# Nanobody substitutions against a Bacteroidota PIN domain protein

The target is a PIN domain-containing protein from Bacteroidota, and the sequence here may represent just one domain.

Target sequence: MMLTKDKCFVDSNICLYLLDIVDAKKEIAKTILKTNPTISTQVINENVNILFKKYKHLSNIEVVAHTKFLMHNCIVEIINEGTIAKALFTKEKYQLQWYDSLIVASALEANCTILYTEDMHHGLIIEGTLSIINPFM

Starting nanobody: QVQLVESGGGLVQSGDSLRLSCTASGRTFSLLDMGWYRQAPGKRRELVADIFNGGIIIYADSVKGRFTISRDNTKDTVYLQMNSLKPEDTAVYYCNAFDEADFRFYWGKGTQVTVSS

This is the structural model for those sequences.
Amino acid sequence: MMLTKDKCFVDSNICLYLLDIVDAKKEIAKTILKTNPTISTQVINENVNILFKKYKHLSNIEVVAHTKFLMHNCIVEIINEGTIAKALFTKEKYQLQWYDSLIVASALEANCTILYTEDMHHGLIIEGTLSIINPFM
Amino acid sequence: QVQLVESGGGLVQSGDSLRLSCTASGRTFSLLDMGWYRQAPGKRRELVADIFNGGIIIYADSVKGRFTISRDNTKDTVYLQMNSLKPEDTAVYYCNAFDEADFRFYWGKGTQVTVSS
């Protein structure tokens, strides 16, 4: 697992794995979150939306607790006009889905060198600086 | 709440061994995920090793083969055996616990490990 000195950005699904019951991915997600990684307001919004829509067994208190856990243990970057402009560039250059391009843009703006995600090609290097890593491989 | 107390740090020479201990209190120890993390001055906190209550162990690549994490649930203690120490292992080593019941990370105050060349 690449959890050294590198600044890392964490994708939305990895944060959701904290709530899985019997999955080795949960343990890896916990380990990543202990390193004070970077996420964005998009990651938080996507988590909250998915929890309300698909995790119907969770109470509102539990959704708030997960959200506070992410905000307490992560560096949270705000998406602004510059982020959106960069995401439009990366979407075209790398042929990404929109929300993936926004994640990549946020990671680049935060000067991250690693993006932990399952949704892009493991080992891809974006802009010569950002390595796409699937932490479950 | 969980309280964590680390011990065993110190100043050693390159190639030496050290054993860190962390004693937990305040919760049922066997239900906690435990781990060791380290932070050098001006660096980000990084994984050393995690040992989960189900027995899964994760090591950072930089310590595999040199460090061994273990736990003794009868003493409420997690250990880190550090062999073949290098100057780049110099850091404050923090004990970590996660309790699923309150969905929270707990951190010790840390113990300094300094490895001279």

The site is mostly helical. One target helix presents the charged and polar side chains of K26, E27, K30, T31 and K34, beside a more hydrophobic patch formed by L18, L19, L33, H66 and F69. The nanobody meets this surface with its three CDR loops and part of its framework.

All structures and binding effects described here are computed predictions rather than measurements. Numbering is sequential along each chain and follows no antibody scheme. Each trial modifies the best design so far, the incumbent, and is compared with it.

## Trial 1: F103I+R104Y

F103I+R104Y, in CDR3, is expected to leave affinity about the same. Binder F103 lies against target L18, L19, H66 and F69, whereas the smaller isoleucine reaches only F69. Binder position 104 merely grazes F69 as either arginine or tyrosine. The lost packing carries no evident cost in this pair, and the starting design remains the incumbent.

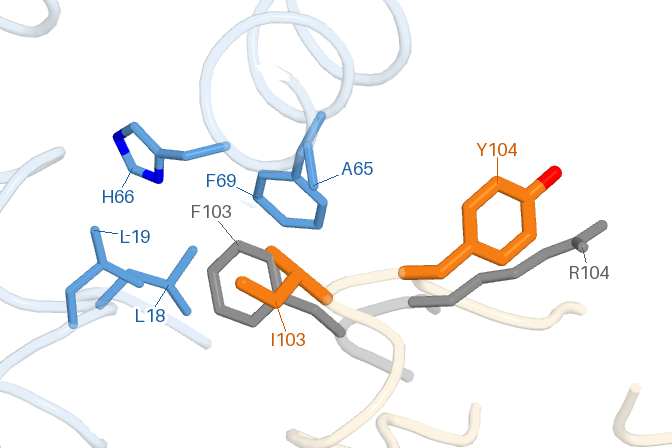
F103I+R104Y near target L18, L19, A65, H66 and F69, with old side chains in gray, new ones in orange and target residues in blue. These views use one predicted model apiece and draw its polar contacts as dashes; the description keeps to bonds found in a majority of the models.

## Trial 2: D50L

The CDR2 substitution D50L is expected to reduce affinity sharply and is dropped. Binder D50 hydrogen-bonds to target T31 and rests against K34, forming a salt bridge. With leucine, no reliable binding pose emerges. Leucine offers neither a charge nor a hydrogen-bond acceptor, so it probably leaves the lysine poorly compensated within the interface.

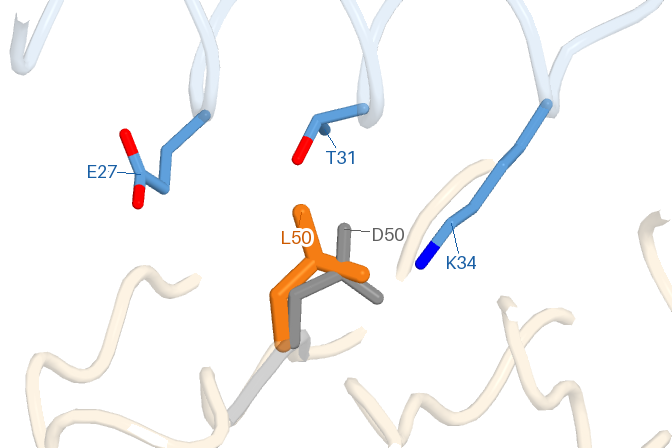
D50L laid onto the earlier design's pose, with target E27, T31 and K34.

## Trial 3: N96M+F103Y

A large reduction in affinity is expected from N96M+F103Y, so the incumbent stays. In CDR3, N96 touches and hydrogen-bonds to target K34, while F103 covers the hydrophobic patch. The variant cannot be placed on the target with confidence. Methionine lacks the amide that suits a lysine partner, but this trial alone cannot separate the two substitutions.

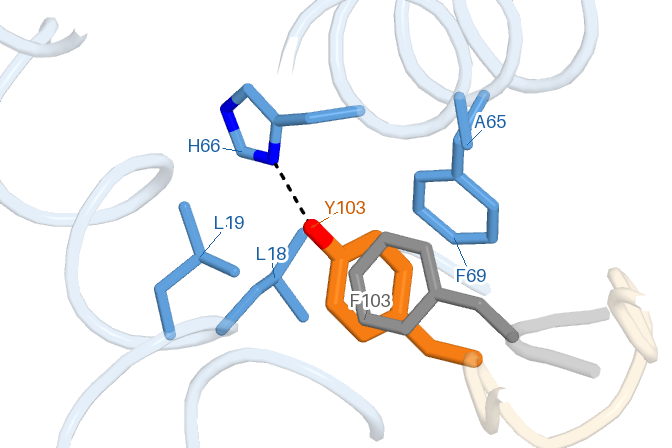
F103Y with target L18, L19, A65, H66 and F69.

## Trial 4: F52I

F52I, in CDR2, is expected to reduce affinity greatly and is not kept. The phenylalanine spans target E27 and K30, while isoleucine touches only E27. The pose shifts, and binder L47, I56 and I58 lose their packing against target L3, E27 and M1, respectively. Binder R44 gains contact with target D6, but binder D33 ends up near the like-charged target E27. The flat ring may therefore help set the nanobody's orientation.

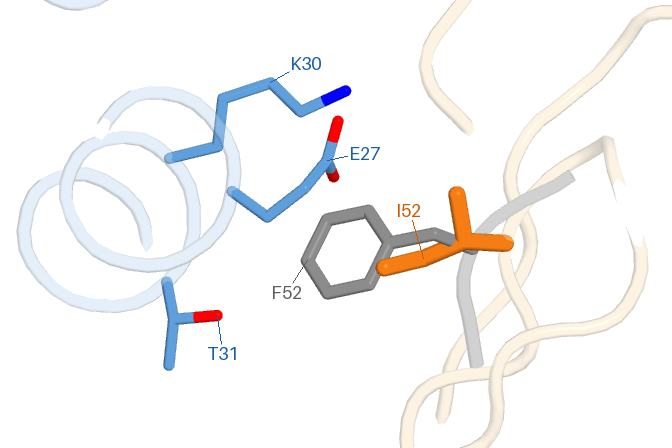
F52I beside target E27, K30 and T31.

## Trial 5: D33Q

With D33Q in CDR1, expected affinity falls steeply, and the incumbent stands. Binder D33 forms a salt bridge with target K30, and the glutamine variant has no dependable pose. Glutamine can still hydrogen-bond but is longer and neutral, suggesting that the negative charge, the short reach or both matter here.

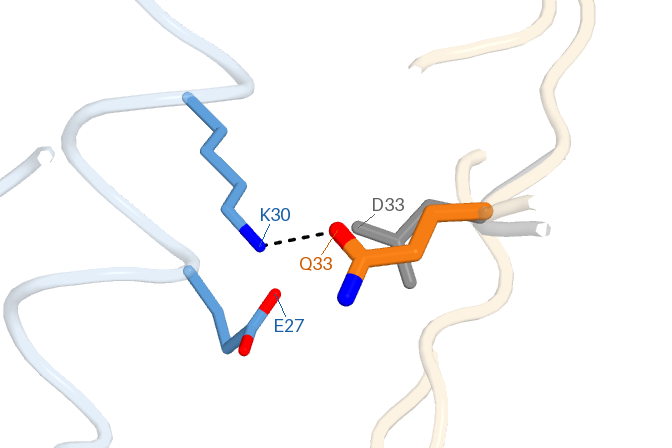
D33Q with target E27 and K30.

## Trial 6: N53S

N53S is expected to make little difference to affinity and is not carried forward. Neither asparagine nor serine holds a steady contact with the target from this CDR2 position, which probably explains why the exchange is tolerated.

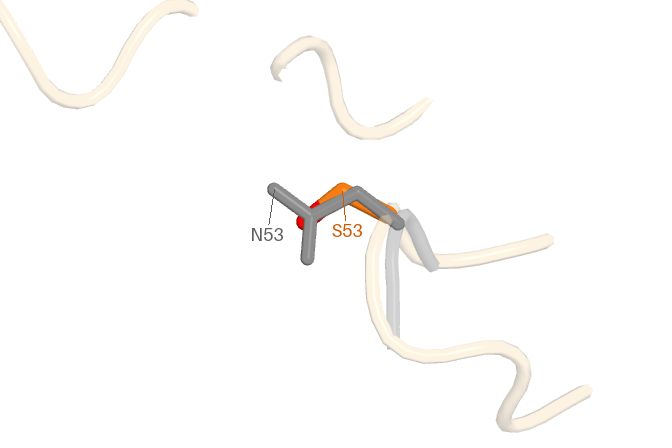
N53S, with no target residue close enough to be drawn.

## Trial 7: F98L

The CDR3 substitution F98L is expected to reduce affinity substantially and is discarded. Binder F98 packs against target K30 and F69, linking the charged helix to the hydrophobic patch. The leucine variant yields no convincing complex. Hydrophobicity alone seems insufficient, perhaps because covering both residues takes the breadth of a ring.

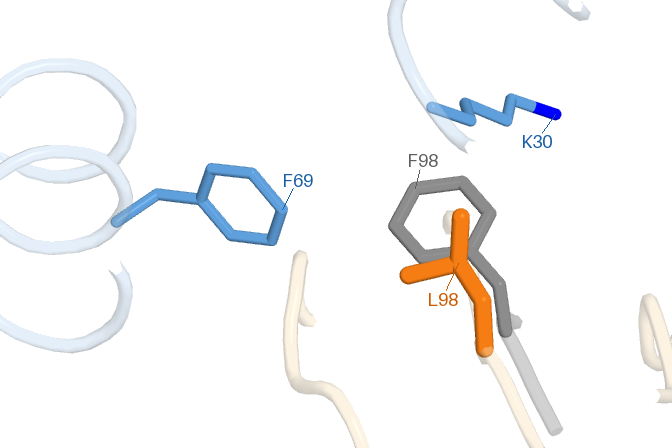
F98L next to target K30 and F69.

## Trial 8: L31D

Expected affinity is essentially unchanged by L31D, in CDR1, and the incumbent is retained. Replacing a hydrophobic side chain with an acid is a large chemical change, but neither engages the target consistently, so the interface probably feels little of it.

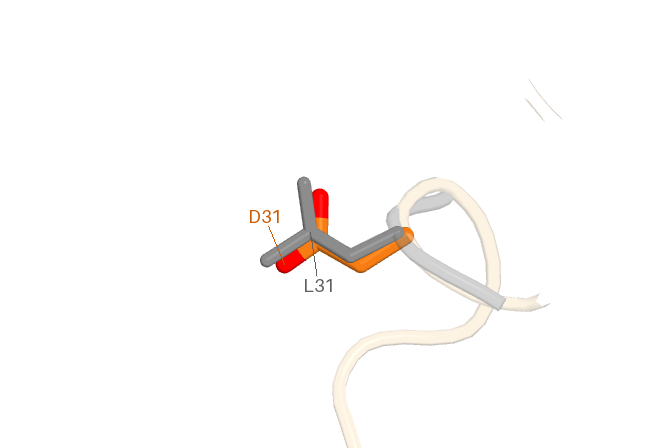
L31D, with no target residue near enough to show.

## Trial 9: F105Y

F105Y, in CDR3, is expected to reduce affinity severely and is rejected. Binder F105 nestles among target L33, K34, F69 and N73, and with tyrosine the binding pose becomes uncertain. The only addition is a hydroxyl, which may lack either room or a hydrogen-bond partner in this spot.

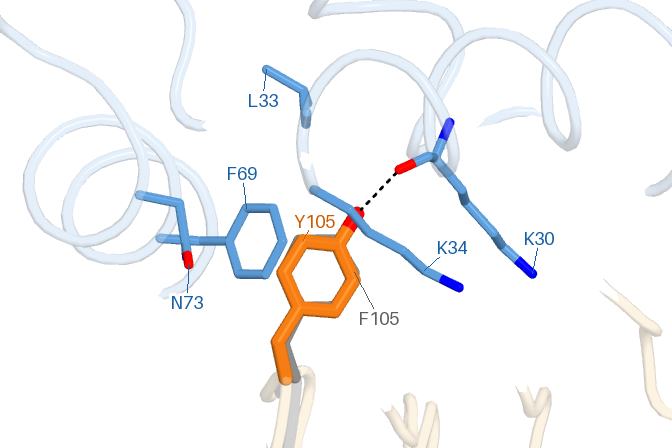
F105Y among target K30, L33, K34, F69 and N73.

## Trial 10: F103W

No appreciable change in affinity is expected from F103W, which is not adopted. Tryptophan preserves the packing against target L18, L19 and F69 but gives up H66. This CDR3 position appears to accommodate a larger ring without profiting from the extra bulk.

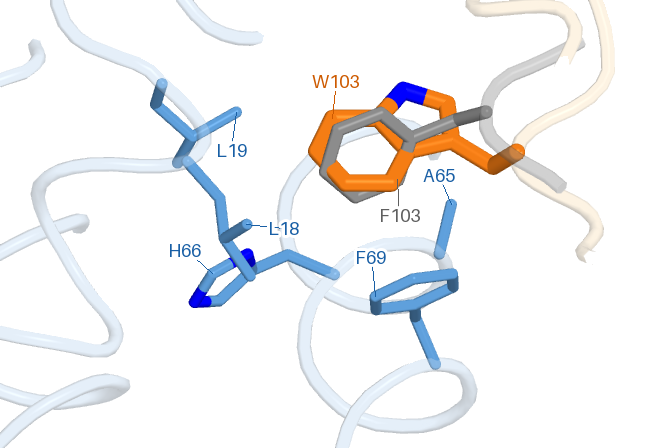
F103W with target L18, L19, A65, H66 and F69.

## Trial 11: F103Y

On its own, F103Y is expected to enhance affinity, and this variant becomes the incumbent. Tyrosine keeps the packing against target L19, H66 and F69, trades L18 for A65, and adds a hydrogen bond to H66. Elsewhere, binder L47 loses contact with target L3, and binder I58 with target M1.

The hydrogen bond is a plausible source of the gain, since phenylalanine, isoleucine and tryptophan do not make it. The result also points to N96M as the damaging substitution in trial 3.

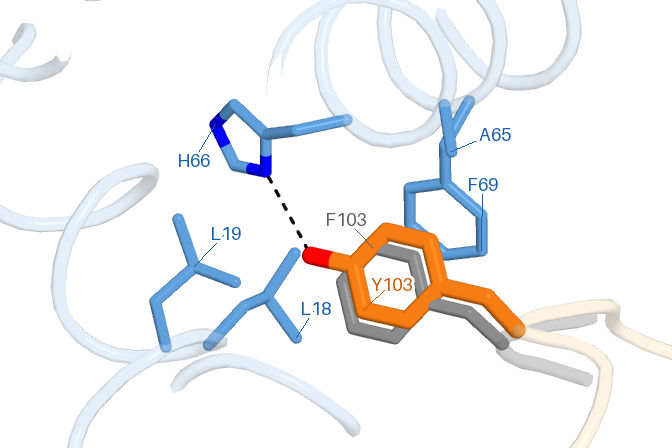
F103Y beside target L18, L19, A65, H66 and F69.

## Trial 12: I56L+N96Y

Against the new incumbent, I56L+N96Y is expected to reduce affinity greatly, and the pair is dropped. Binder I56, in CDR2, leans on target E27, while binder N96 hydrogen-bonds to target K34. No trustworthy pose is found for the variant. A bulky tyrosine could crowd the lysine, although either substitution might contribute on this evidence.

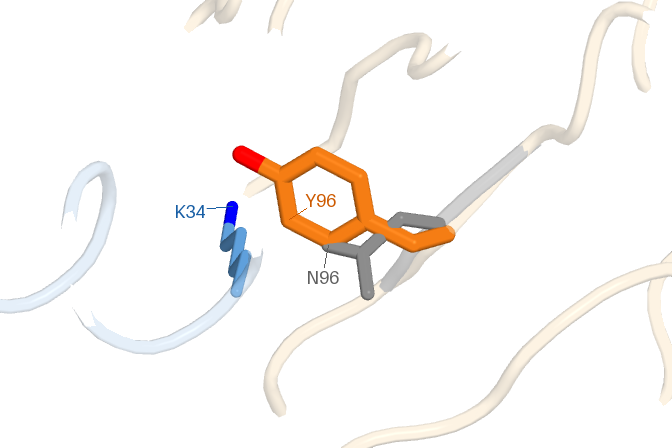
N96Y laid onto the earlier design's pose, with target K34.

## Trial 13: F98L+F105Y

Combining F98L+F105Y is expected to reduce affinity sharply, leaving the incumbent in place. Both original rings contact target F69, with binder F98 also reaching K30 and binder F105 reaching L33, K34 and N73. As with each substitution alone, the complex cannot be modelled reliably. Shrinking one side chain apparently does not compensate for enlarging the other.

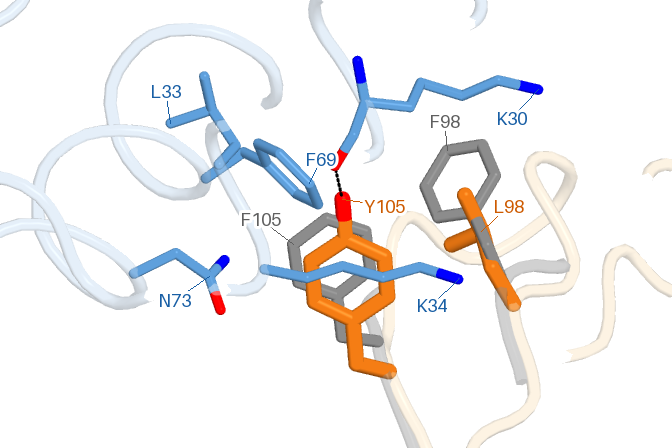
F98L+F105Y with target K30, L33, K34, F69 and N73.

## Trial 14: Y103W+F105H

Y103W+F105H brings a large expected reduction in affinity and is set aside. It removes the tyrosine that hydrogen-bonds to target H66 and puts a smaller, more polar ring at the position facing target L33, K34, F69 and N73. The resulting pose is too uncertain to assign contacts. Because tryptophan is tolerated in trial 10, F105H is the likelier cause, though it is not tested alone.

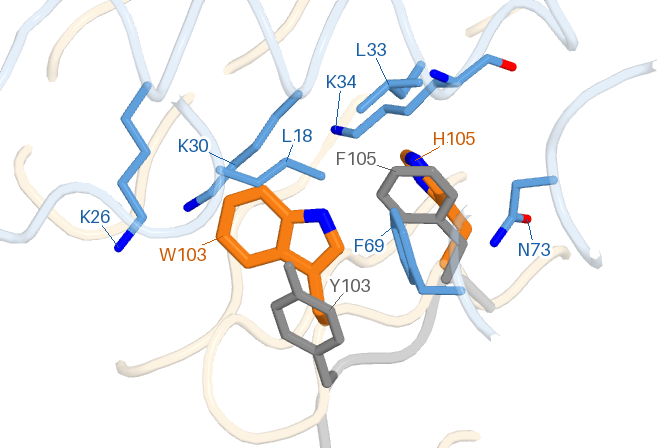
Y103W+F105H laid onto the earlier design's pose, with target L18, K26, K30, L33, K34, F69 and N73.

## Trial 15: F105A

F105A is expected to reduce affinity by a wide margin and is not kept. Alanine removes the ring that sits against target L33, K34, F69 and N73, and the nanobody has no well-defined placement. Together with the tyrosine and histidine variants, this suggests a requirement for both the size and the nonpolar character of phenylalanine.

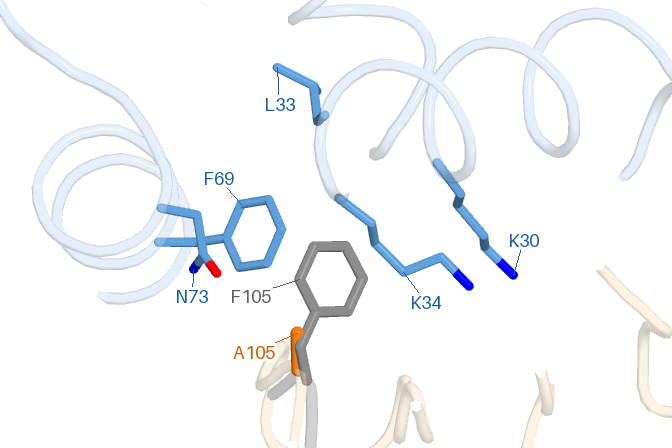
F105A among target K30, L33, K34, F69 and N73.

## Trial 16: I56L

Affinity is expected to hold roughly steady with I56L, so the incumbent keeps its isoleucine. Either isomer rests on target E27. Binder E46 gains contact with target K5, while binder I58 loses contact with target E27 and binder D33 comes close to that acid. The neutral result implicates N96Y in the loss seen in trial 12.

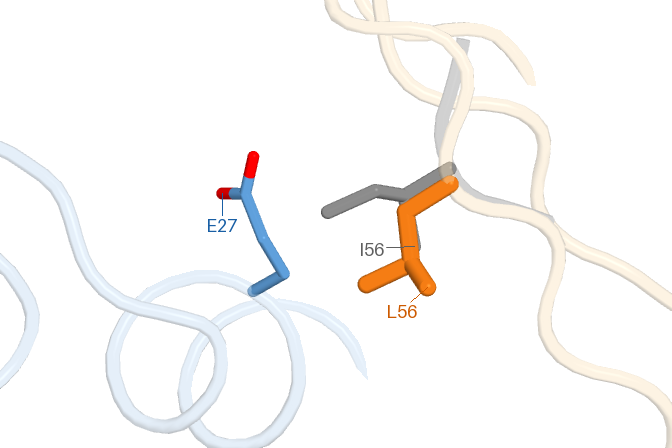
I56L next to target E27.

## Trial 17: G54N+R104A

G54N+R104A is expected to enhance affinity, and both substitutions are carried forward. In CDR2, G54 has no persistent target contact, whereas asparagine hydrogen-bonds to target E27, its amide being a suitable donor for a carboxylate. In CDR3, position 104 only brushes target F69 before and after. The new bond is a plausible explanation, but removing a positive charge near a lysine-rich site might also help, and neither substitution is tested alone.

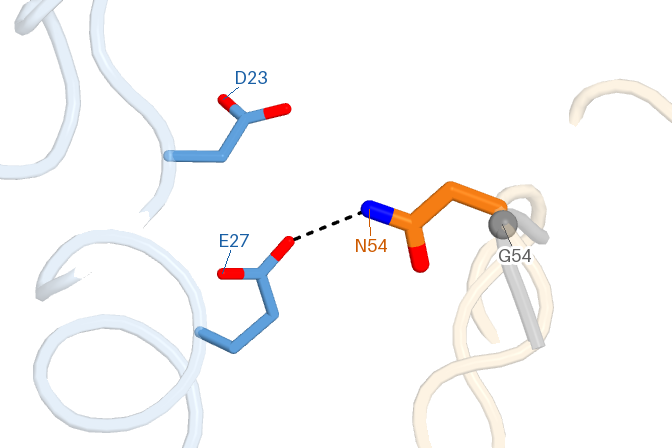
G54N with target D23 and E27.

## The final design: G54N+F103Y+R104A

The best design overall carries G54N+F103Y+R104A. Together these substitutions are expected to enhance affinity greatly over the starting nanobody, and the interface is predicted with confidence.

Final sequence: QVQLVESGGGLVQSGDSLRLSCTASGRTFSLLDMGWYRQAPGKRRELVADIFNNGIIIYADSVKGRFTISRDNTKDTVYLQMNSLKPEDTAVYYCNAFDEADYAFYWGKGTQVTVSS

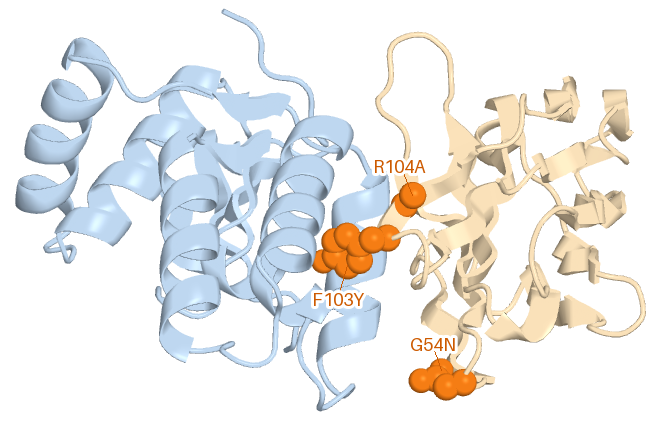
The whole final complex, with the target in pale blue, the binder in pale orange and side chains that differ from the start as orange spheres.

## What this target wants from a binder

Along the charged helix, the predictions favor complementary polar side chains. Target K34 pairs with an acid at binder position 50 and a small amide at 96, with framework Y37 and W107 packed against it. Target K30 pairs with binder D33 and with the untested E100, which also reaches target K26. Binder N54 supplies a hydrogen bond to target E27 and is favored in combination with A104.

For packing, the predictions favor phenylalanine at binder positions 52, 98 and 105. Position 103 is more permissive, but tyrosine does best among the residues tried, probably through its hydrogen bond to target H66. The substitutions tried alone at binder positions 31, 53 and 56 have little predicted effect.

The predictions argue against neutralizing binder D33 or D50, putting a bulkier residue in place of N96, or exchanging F52 or F98 for a smaller aliphatic side chain. Binder F105 is best left intact, since even an added hydroxyl is expected to reduce affinity sharply.